The binder covers one face of a helix near the C-terminus of the phosphocarrier protein HPr from Roseimaritima, along with the edge of a neighbouring strand. This surface runs from a nonpolar patch rich in alanine, past two glutamines, to a pair of acidic residues.

Target sequence: MSTTPLCFTVIVRNPKGLHLRAINTLVEAAGQFEATILLQKDSEQADCASVFSLMTLGAEQGTELTVTVDGVDAALAAAAIQQLFEDGFYELEEA

Starting binder, a 113-residue nanobody: QVQLQESGGGLVQAGGSLRLSCAASGNTYLARARGWYRQAPGKEREFVAAITELGSAFYADSVKGRFTISRDNAKNTVYLQMNSLKPEDTAVYYCASILGGYWGQGTQVTVSS

Predicted structure:
């Protein structure tokens, strides 16, 4: 049973951007879902299943990314991913 | 530890409306993103809707256009407004954290034809 992919926009809020620790957090969360989760920055696309793919984006603080989520649990996955970006990968309240 | 408490369930005729509430207490940071699931007799628990701390909402296809999830952060409470209810919406509705694995005890919603 296929579903229509969800598409929404997130902003990188944490000061260090999408660096290795943030990427590992994202990959671990994405791995809990069956859905395929893709991030797009301009013309560059990365799969949230791959640390190396995500590293190629070079997304720094303030970067706007388009998220595409496709799968049977896409709505649940999308909510989880949106919350992680809102939390800045738990790096916003470390002062 | 966070505690989630559902309320607002009950019996309603088809076409009617109900509003469910999910109040969080304790370490509410652990349940900032919350959602609703439901389980009808003899069926698996299914996702209904979720909302992030900042208010982004996501819905299962079966409830889009009929249900609205919202939140009042001052009260640490998430709401599910259920309109145009159908007998097929009859289930126990559970509030849960999206990222923490915390669950409420459930509230029964029964929609009669």
């Amino acid at each position: 049973m296929s579903t229509t992919p969800l598409c929404f926009t997130v902003i990188v809020r944490n000061p260090k951007g999408l660096h290795l620790r943030a990427i590992n957090t994202l990959v671990e969360a994405a791995g809990q879902f069956e859905a395929t989760i893709l991030l797009q920055k301009d013309s560059e696309q990365a799969d949230c299943a791959s640390v190396f793919s995500l590293m190629t984006l070079g997304a720094e603080q303030g970067t706007e990314l388009t998220v595409t989520v496709d799968g049977v649990d896409a709505a649940l996955a999308a909510a989880a991913i949106q919350q992680l970006f809102e939390d800045g990968f738990y790096e916003l309240e470390e002062a | 530890q966070v505690q989630l408490q559902e309320s607002g369930g009950g019996l309603v005729q088809a076409g009617g409306s109900l509003r469910l509430s999910c109040a969080a207490s304790g370490n509410t940071y652990l349940a900032r993103a919350r959602g609703w699931y439901r389980q009808a007799p003899g069926k698996e628990r299914e996702f209904v809707a979720a909302i992030t701390e900042l208010g982004s909402a996501f819905y299962a296809d079966s409830v889009k256009g009929r249900f609205t999830i919202s939140r009042d952060n001052a009260k640490n409470t998430v709401y599910l407004q259920m309109n145009s209810l159908k007998p097929e919406d009859t289930a126990v509705y559970y509030c849960a954290s999206i990222l923490g694995g915390y669950w409420g005890q459930g509230t029964q919603v029964t929609v009669s034809s």

Residues are numbered sequentially along each chain, not by an antibody scheme. All structures and binding changes are computed predictions, not laboratory measurements. Each mutant is built on and compared with the best design so far, called the reference.

## Mutant 1: S56N

Binder residue S56, in CDR2, rests against target Q82. For the S56N mutant, the predicted strength of binding persists. The asparagine keeps that contact and adds a hydrogen bond to target E86, which may be worth little more than the bonds to water it displaces. The replacement is not kept.

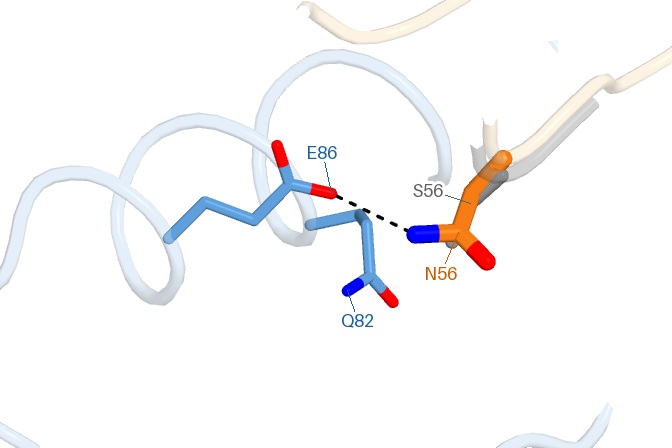
S56N beside target Q82 and E86, with the old side chain gray, the new one orange and target residues blue. Dashes in these pictures mark polar contacts in a single prediction; the text goes by what most predictions agree on, which may be fewer bonds.

## Mutant 2: L54R

L54 in CDR2 lies against target E86 and hydrogen-bonds to it through the backbone. With L54R, binding is expected to stay level with the reference. Arginine preserves both interactions, though it brings a positive charge near target R13. Its long aliphatic stem probably stands in for leucine. The reference is unchanged.

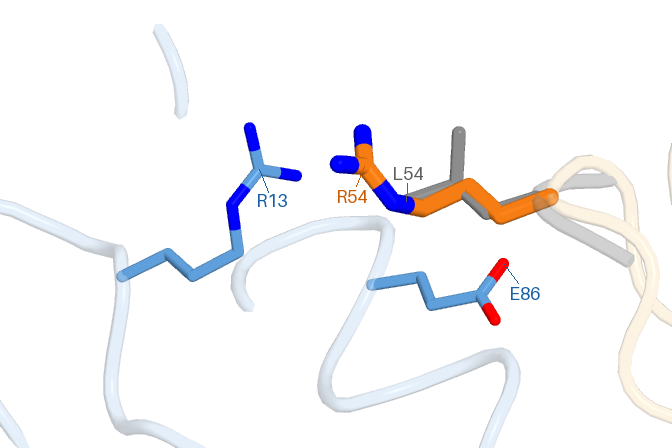
L54R with target R13 and E86.

## Mutant 3: A33Q

A33 in CDR1 touches target Q83. If A33Q is made, the binder is predicted to bind far worse, and no reliable bound arrangement emerges. A polar amide may be costly to bury here without suitable hydrogen-bond partners. A33 stays.

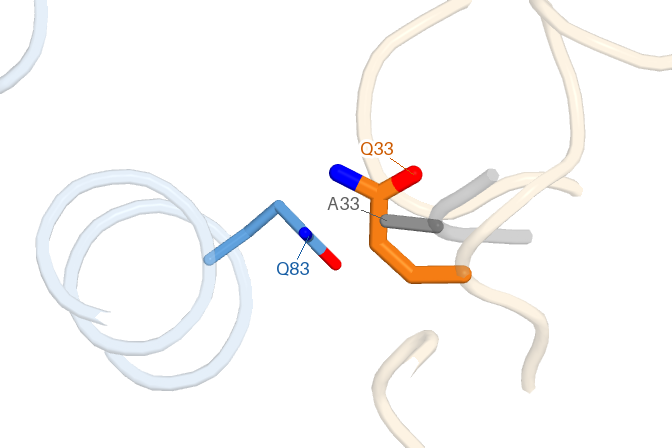
A33Q with target Q83.

## Mutant 4: F58T

F58 in CDR2 spans target F8 on the strand and A75, A78, A79 and Q82 on the helix. In silico, the affinity of F58T declines sharply relative to the reference. The binder cannot be placed with confidence, probably because a small, polar threonine leaves this largely nonpolar patch uncovered. F58 is retained.

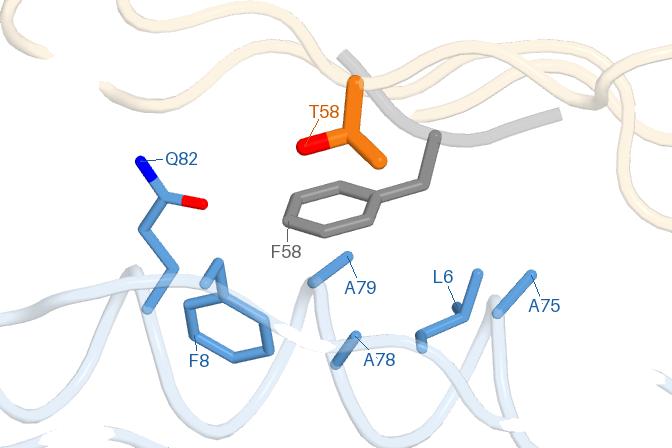
F58T with target L6, F8, A75, A78, A79 and Q82.

## Mutant 5: T52D

T52 in CDR2 sits against target Q82, Q83 and E86 and hydrogen-bonds to E86. For T52D, we expect binding to be much weaker than that of the reference. The modelled complex is uncertain, but aspartate would plausibly exchange a hydrogen bond for repulsion from E86. The mutant is dropped.

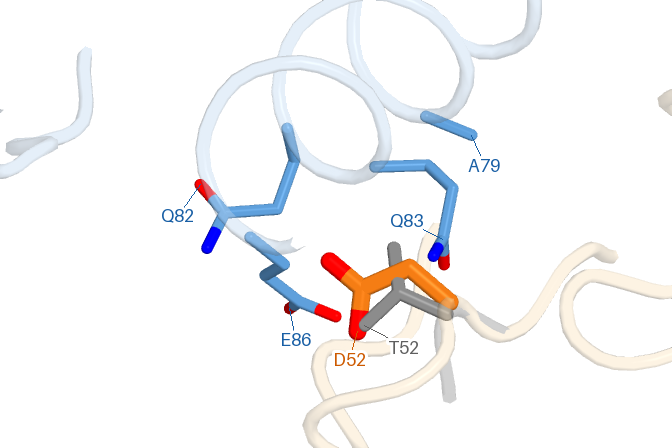
T52D, overlaid on the reference pose, with target A79, Q82, Q83 and E86.

## Mutant 6: F58V

F58V puts a small, branched hydrocarbon in place of the binder ring that bridges target F8 and the helix. With it in place, the target is predicted to be engaged far worse than by the reference. No dependable pose is found, suggesting that nonpolar character alone cannot replace the ring's reach. F58 stays.

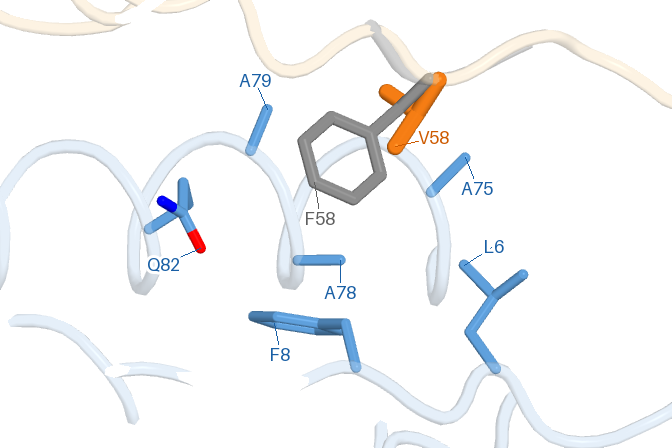
F58V, overlaid on the reference pose, with target L6, F8, A75, A78, A79 and Q82.

## Mutant 7: S56G

S56G removes the CDR2 side chain that leans on target Q82. For this mutant, the computed strength of binding grows. G56 only grazes Q82, but the backbone of binder E53 gains a hydrogen bond to target E86. Glycine's conformational freedom may let the loop settle more favorably against the helix. S56G becomes the reference.

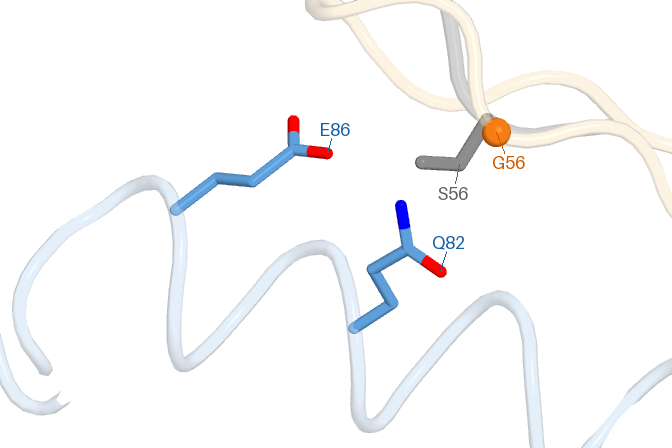
S56G with target Q82 and E86.

## Mutant 8: T52H

Binder T52 now contacts target A79 as well as Q82, Q83 and its hydrogen-bond partner E86. Once T52H is introduced, binding is expected to decrease greatly relative to the reference. The binder's position becomes uncertain, and the imidazole ring is probably too bulky for so enclosed a site. T52 is retained.

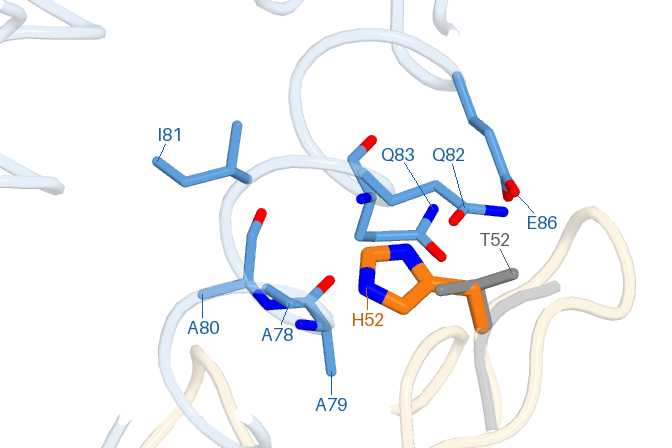
T52H, overlaid on the reference pose, with target A78 through Q83 and E86.

## Mutant 9: I98K

I98 in CDR3 covers target L76, A79 and A80. If I98K is made, the binder is predicted to bind far worse. No trustworthy complex results, likely because these nonpolar residues offer nothing to compensate a lysine's charge. The replacement is discarded.

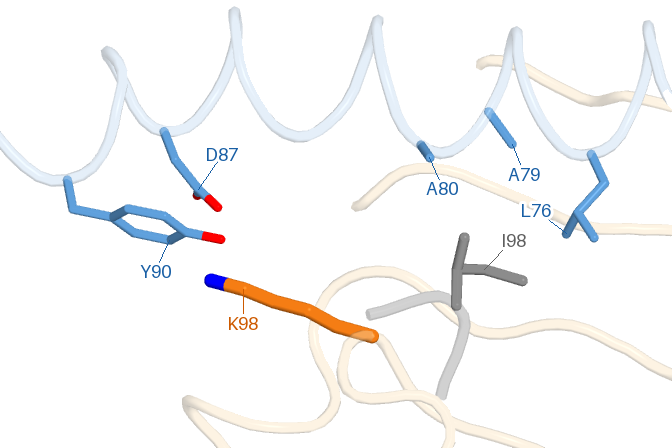
I98K, overlaid on the reference pose, with target L76, A79, A80, D87 and Y90.

## Mutant 10: R32Y

R32 in CDR1 forms a salt bridge with target D87. The modelled affinity of R32Y declines relative to the reference. Tyrosine finds no consistent partner on the target, although binder framework residue Y37 gains contact with target L76. Loss of the charge pair is the likely cost, and R32 stays.

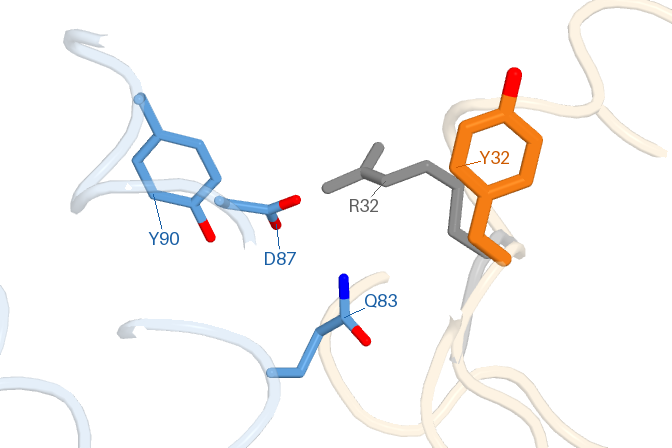
R32Y with target Q83, D87 and Y90.

## Mutant 11: L54G

Binder L54 meets target E86 through both side chain and backbone. For L54G, we expect weaker binding than for the reference. Glycine keeps the backbone hydrogen bond, but the packing disappears, as does the bond from binder E53 to E86. A substantial side chain, whether leucine or arginine, seems to help seat the loop. L54 is kept.

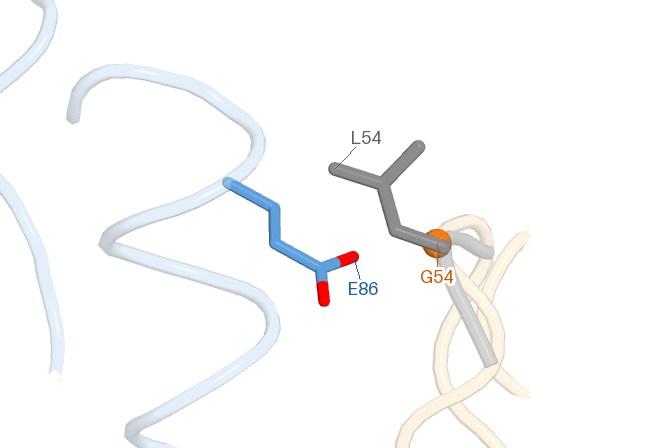
L54G with target E86.

## Mutant 12: F58M

F58M offers a long, flexible, nonpolar side chain where the binder's ring meets target F8, A75, A78, A79 and Q82. With F58M in place, predicted engagement of the target is far poorer than for the reference. The pose is unresolved, and methionine may lack the flat, rigid surface this patch favors. The mutant is set aside.

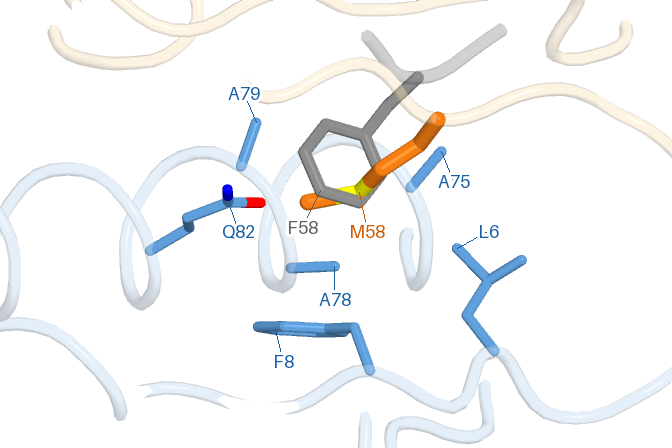
F58M with target L6, F8, A75, A78, A79 and Q82.

## Mutant 13: F58I

F58I replaces the same binder ring, between target F8 and the helix, with a strongly hydrophobic, branched side chain. For this mutant, the predicted strength of binding shrinks drastically. Again no reliable complex forms in the model. Together with threonine, valine and methionine, this points to a need for the ring's size and shape. F58 remains.

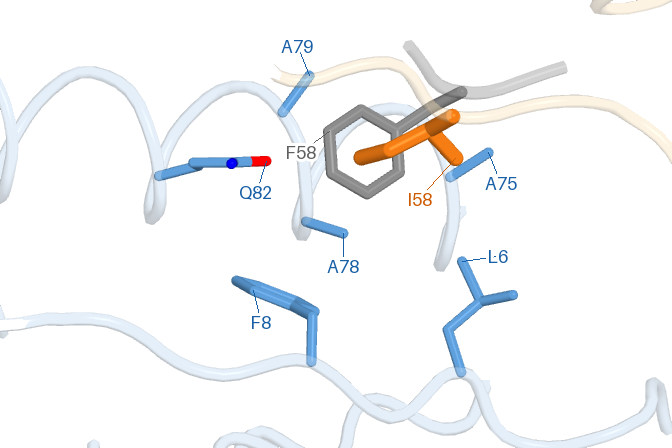
F58I with target L6, F8, A75, A78, A79 and Q82.

## Mutant 14: A50V

A50 in CDR2 only just reaches target A79. With A50V, binding is expected to increase relative to the reference. Valine sits firmly against A79, while binder F58 loses contact with target Q82 and binder I98 with target L76 and A80. Filling a nonpolar gap over A79 apparently outweighs those losses. The reference is now A50V/S56G.

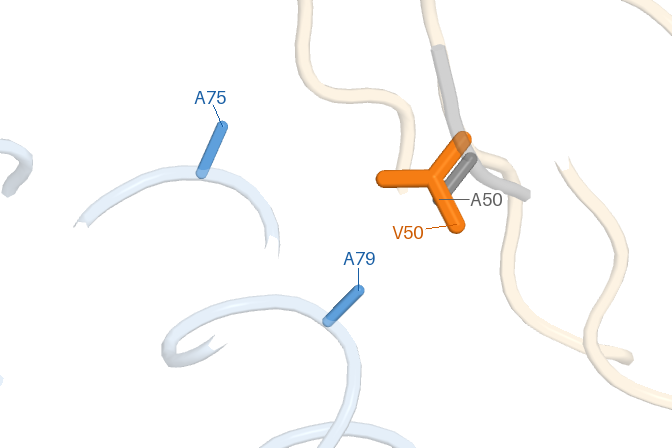
A50V with target A75 and A79.

## Mutant 15: G56K

Binder G56 brushes target Q82 and E86. If G56K is made, the binder is predicted to bind worse. Lysine lies against Q82 without forming a salt bridge to E86, and binder E53 loses its backbone bond to E86. That bond is also absent with serine or asparagine here, supporting the idea that glycine permits a better loop shape. G56 stays.

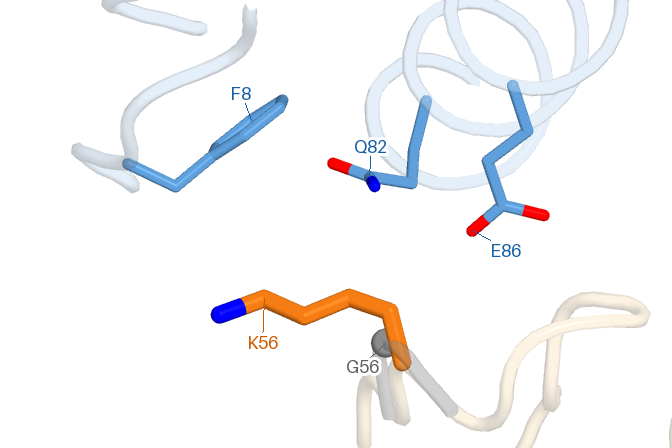
G56K with target F8, Q82 and E86.

## Mutant 16: L54G

L54G is now made with V50 present, again removing the binder side chain that lies on target E86. In silico, affinity declines steeply relative to the reference. As before, G54 holds its own backbone bond, while the packing and the bond from binder E53 to E86 are lost. The contacts do not explain why the penalty is larger this time. L54 is retained.

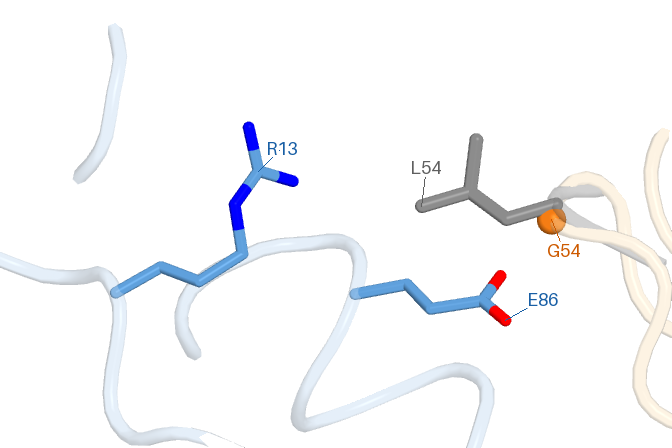
L54G with target R13 and E86.

## Mutant 17: A33L

A33L enlarges the CDR1 residue that touches target Q83. For this mutant, we expect binding to be stronger than that of the reference. Leucine keeps the Q83 contact and extends to target A79, which binder I98 no longer contacts. Similarly sized glutamine fares badly here, albeit in the starting design, so the gain probably depends on the added bulk being nonpolar. A33L joins the reference.

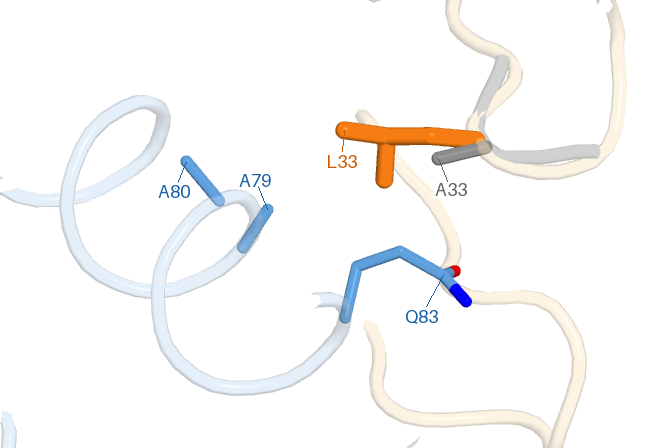
A33L with target A79, A80 and Q83.

## Mutant 18: E53A

E53 in CDR2 makes backbone hydrogen bonds to target Q83 and E86, with its carboxylate near the like-charged target D87. With E53A in place, the target is predicted to be engaged about as well as by the reference. Both bonds survive, the like-charge pairing goes, and binder I98 regains contact with target L76. The position appears to act mainly through its backbone. The reference is unchanged.

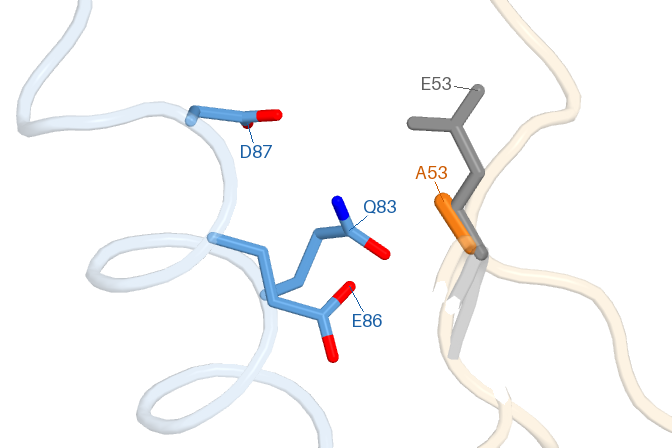
E53A with target Q83, E86 and D87.

## Mutant 19: T52V

Binder T52 contacts target A79, Q82 and Q83 and hydrogen-bonds to E86, and T52V swaps its hydroxyl for a methyl group. For this mutant, the computed strength of binding shrinks greatly. Valine touches all four residues but cannot make the hydrogen bond. Binder E53 also loses its bond to E86, and binder F47 and F58 lose contact with target A75 and F8, respectively. New contacts from binder Y29 to target D87, Y90 and E93 do not compensate. Since valine nearly matches threonine in shape, the hydroxyl probably helps hold the interface in register. T52 stays.

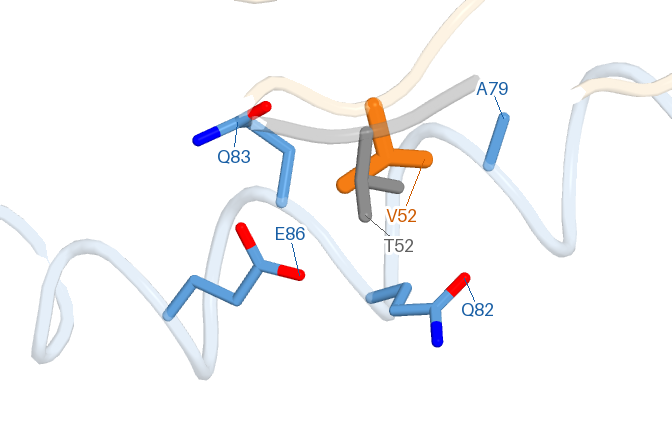
T52V with target A79, Q82, Q83 and E86.

## The best design and the target's preferences

The best design is A33L/A50V/S56G, which is predicted to bind far better than the starting nanobody.

Its sequence: QVQLQESGGGLVQAGGSLRLSCAASGNTYLARLRGWYRQAPGKEREFVAVITELGGAFYADSVKGRFTISRDNAKNTVYLQMNSLKPEDTAVYYCASILGGYWGQGTQVTVSS

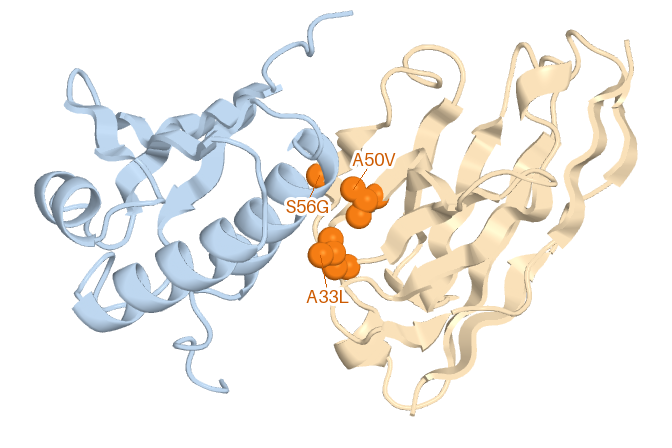
The whole final complex, with the target pale blue, the binder pale orange and the A33L/A50V/S56G replacements as orange spheres.

The predictions favor a binder that covers the nonpolar part of the helix closely and meets its acidic end with specific polar partners, mostly through CDR2. On the nonpolar side, they favor phenylalanine at binder position 58, between target F8 and the helix, and medium-sized hydrophobic residues, L33 and V50, over target A79. Framework F47 covers target A75 and L76, although no replacement tests it.

At the acidic end, they favor threonine at binder position 52 for its hydrogen bond to target E86, and arginine at 32 for its salt bridge to target D87. The backbone bonds from binder positions 53 and 54 appear best supported by a sizeable side chain at 54 and glycine at 56, while 53 accepts either glutamate or alanine.

The predictions disfavor smaller or nonaromatic residues at binder position 58, a charged, bulky or purely nonpolar residue at 52, glycine at 54, lysine at 56 and loss of the charge at 32. They also argue against polar or charged groups near the target's alanine patch, such as glutamine at binder position 33 or lysine at 98.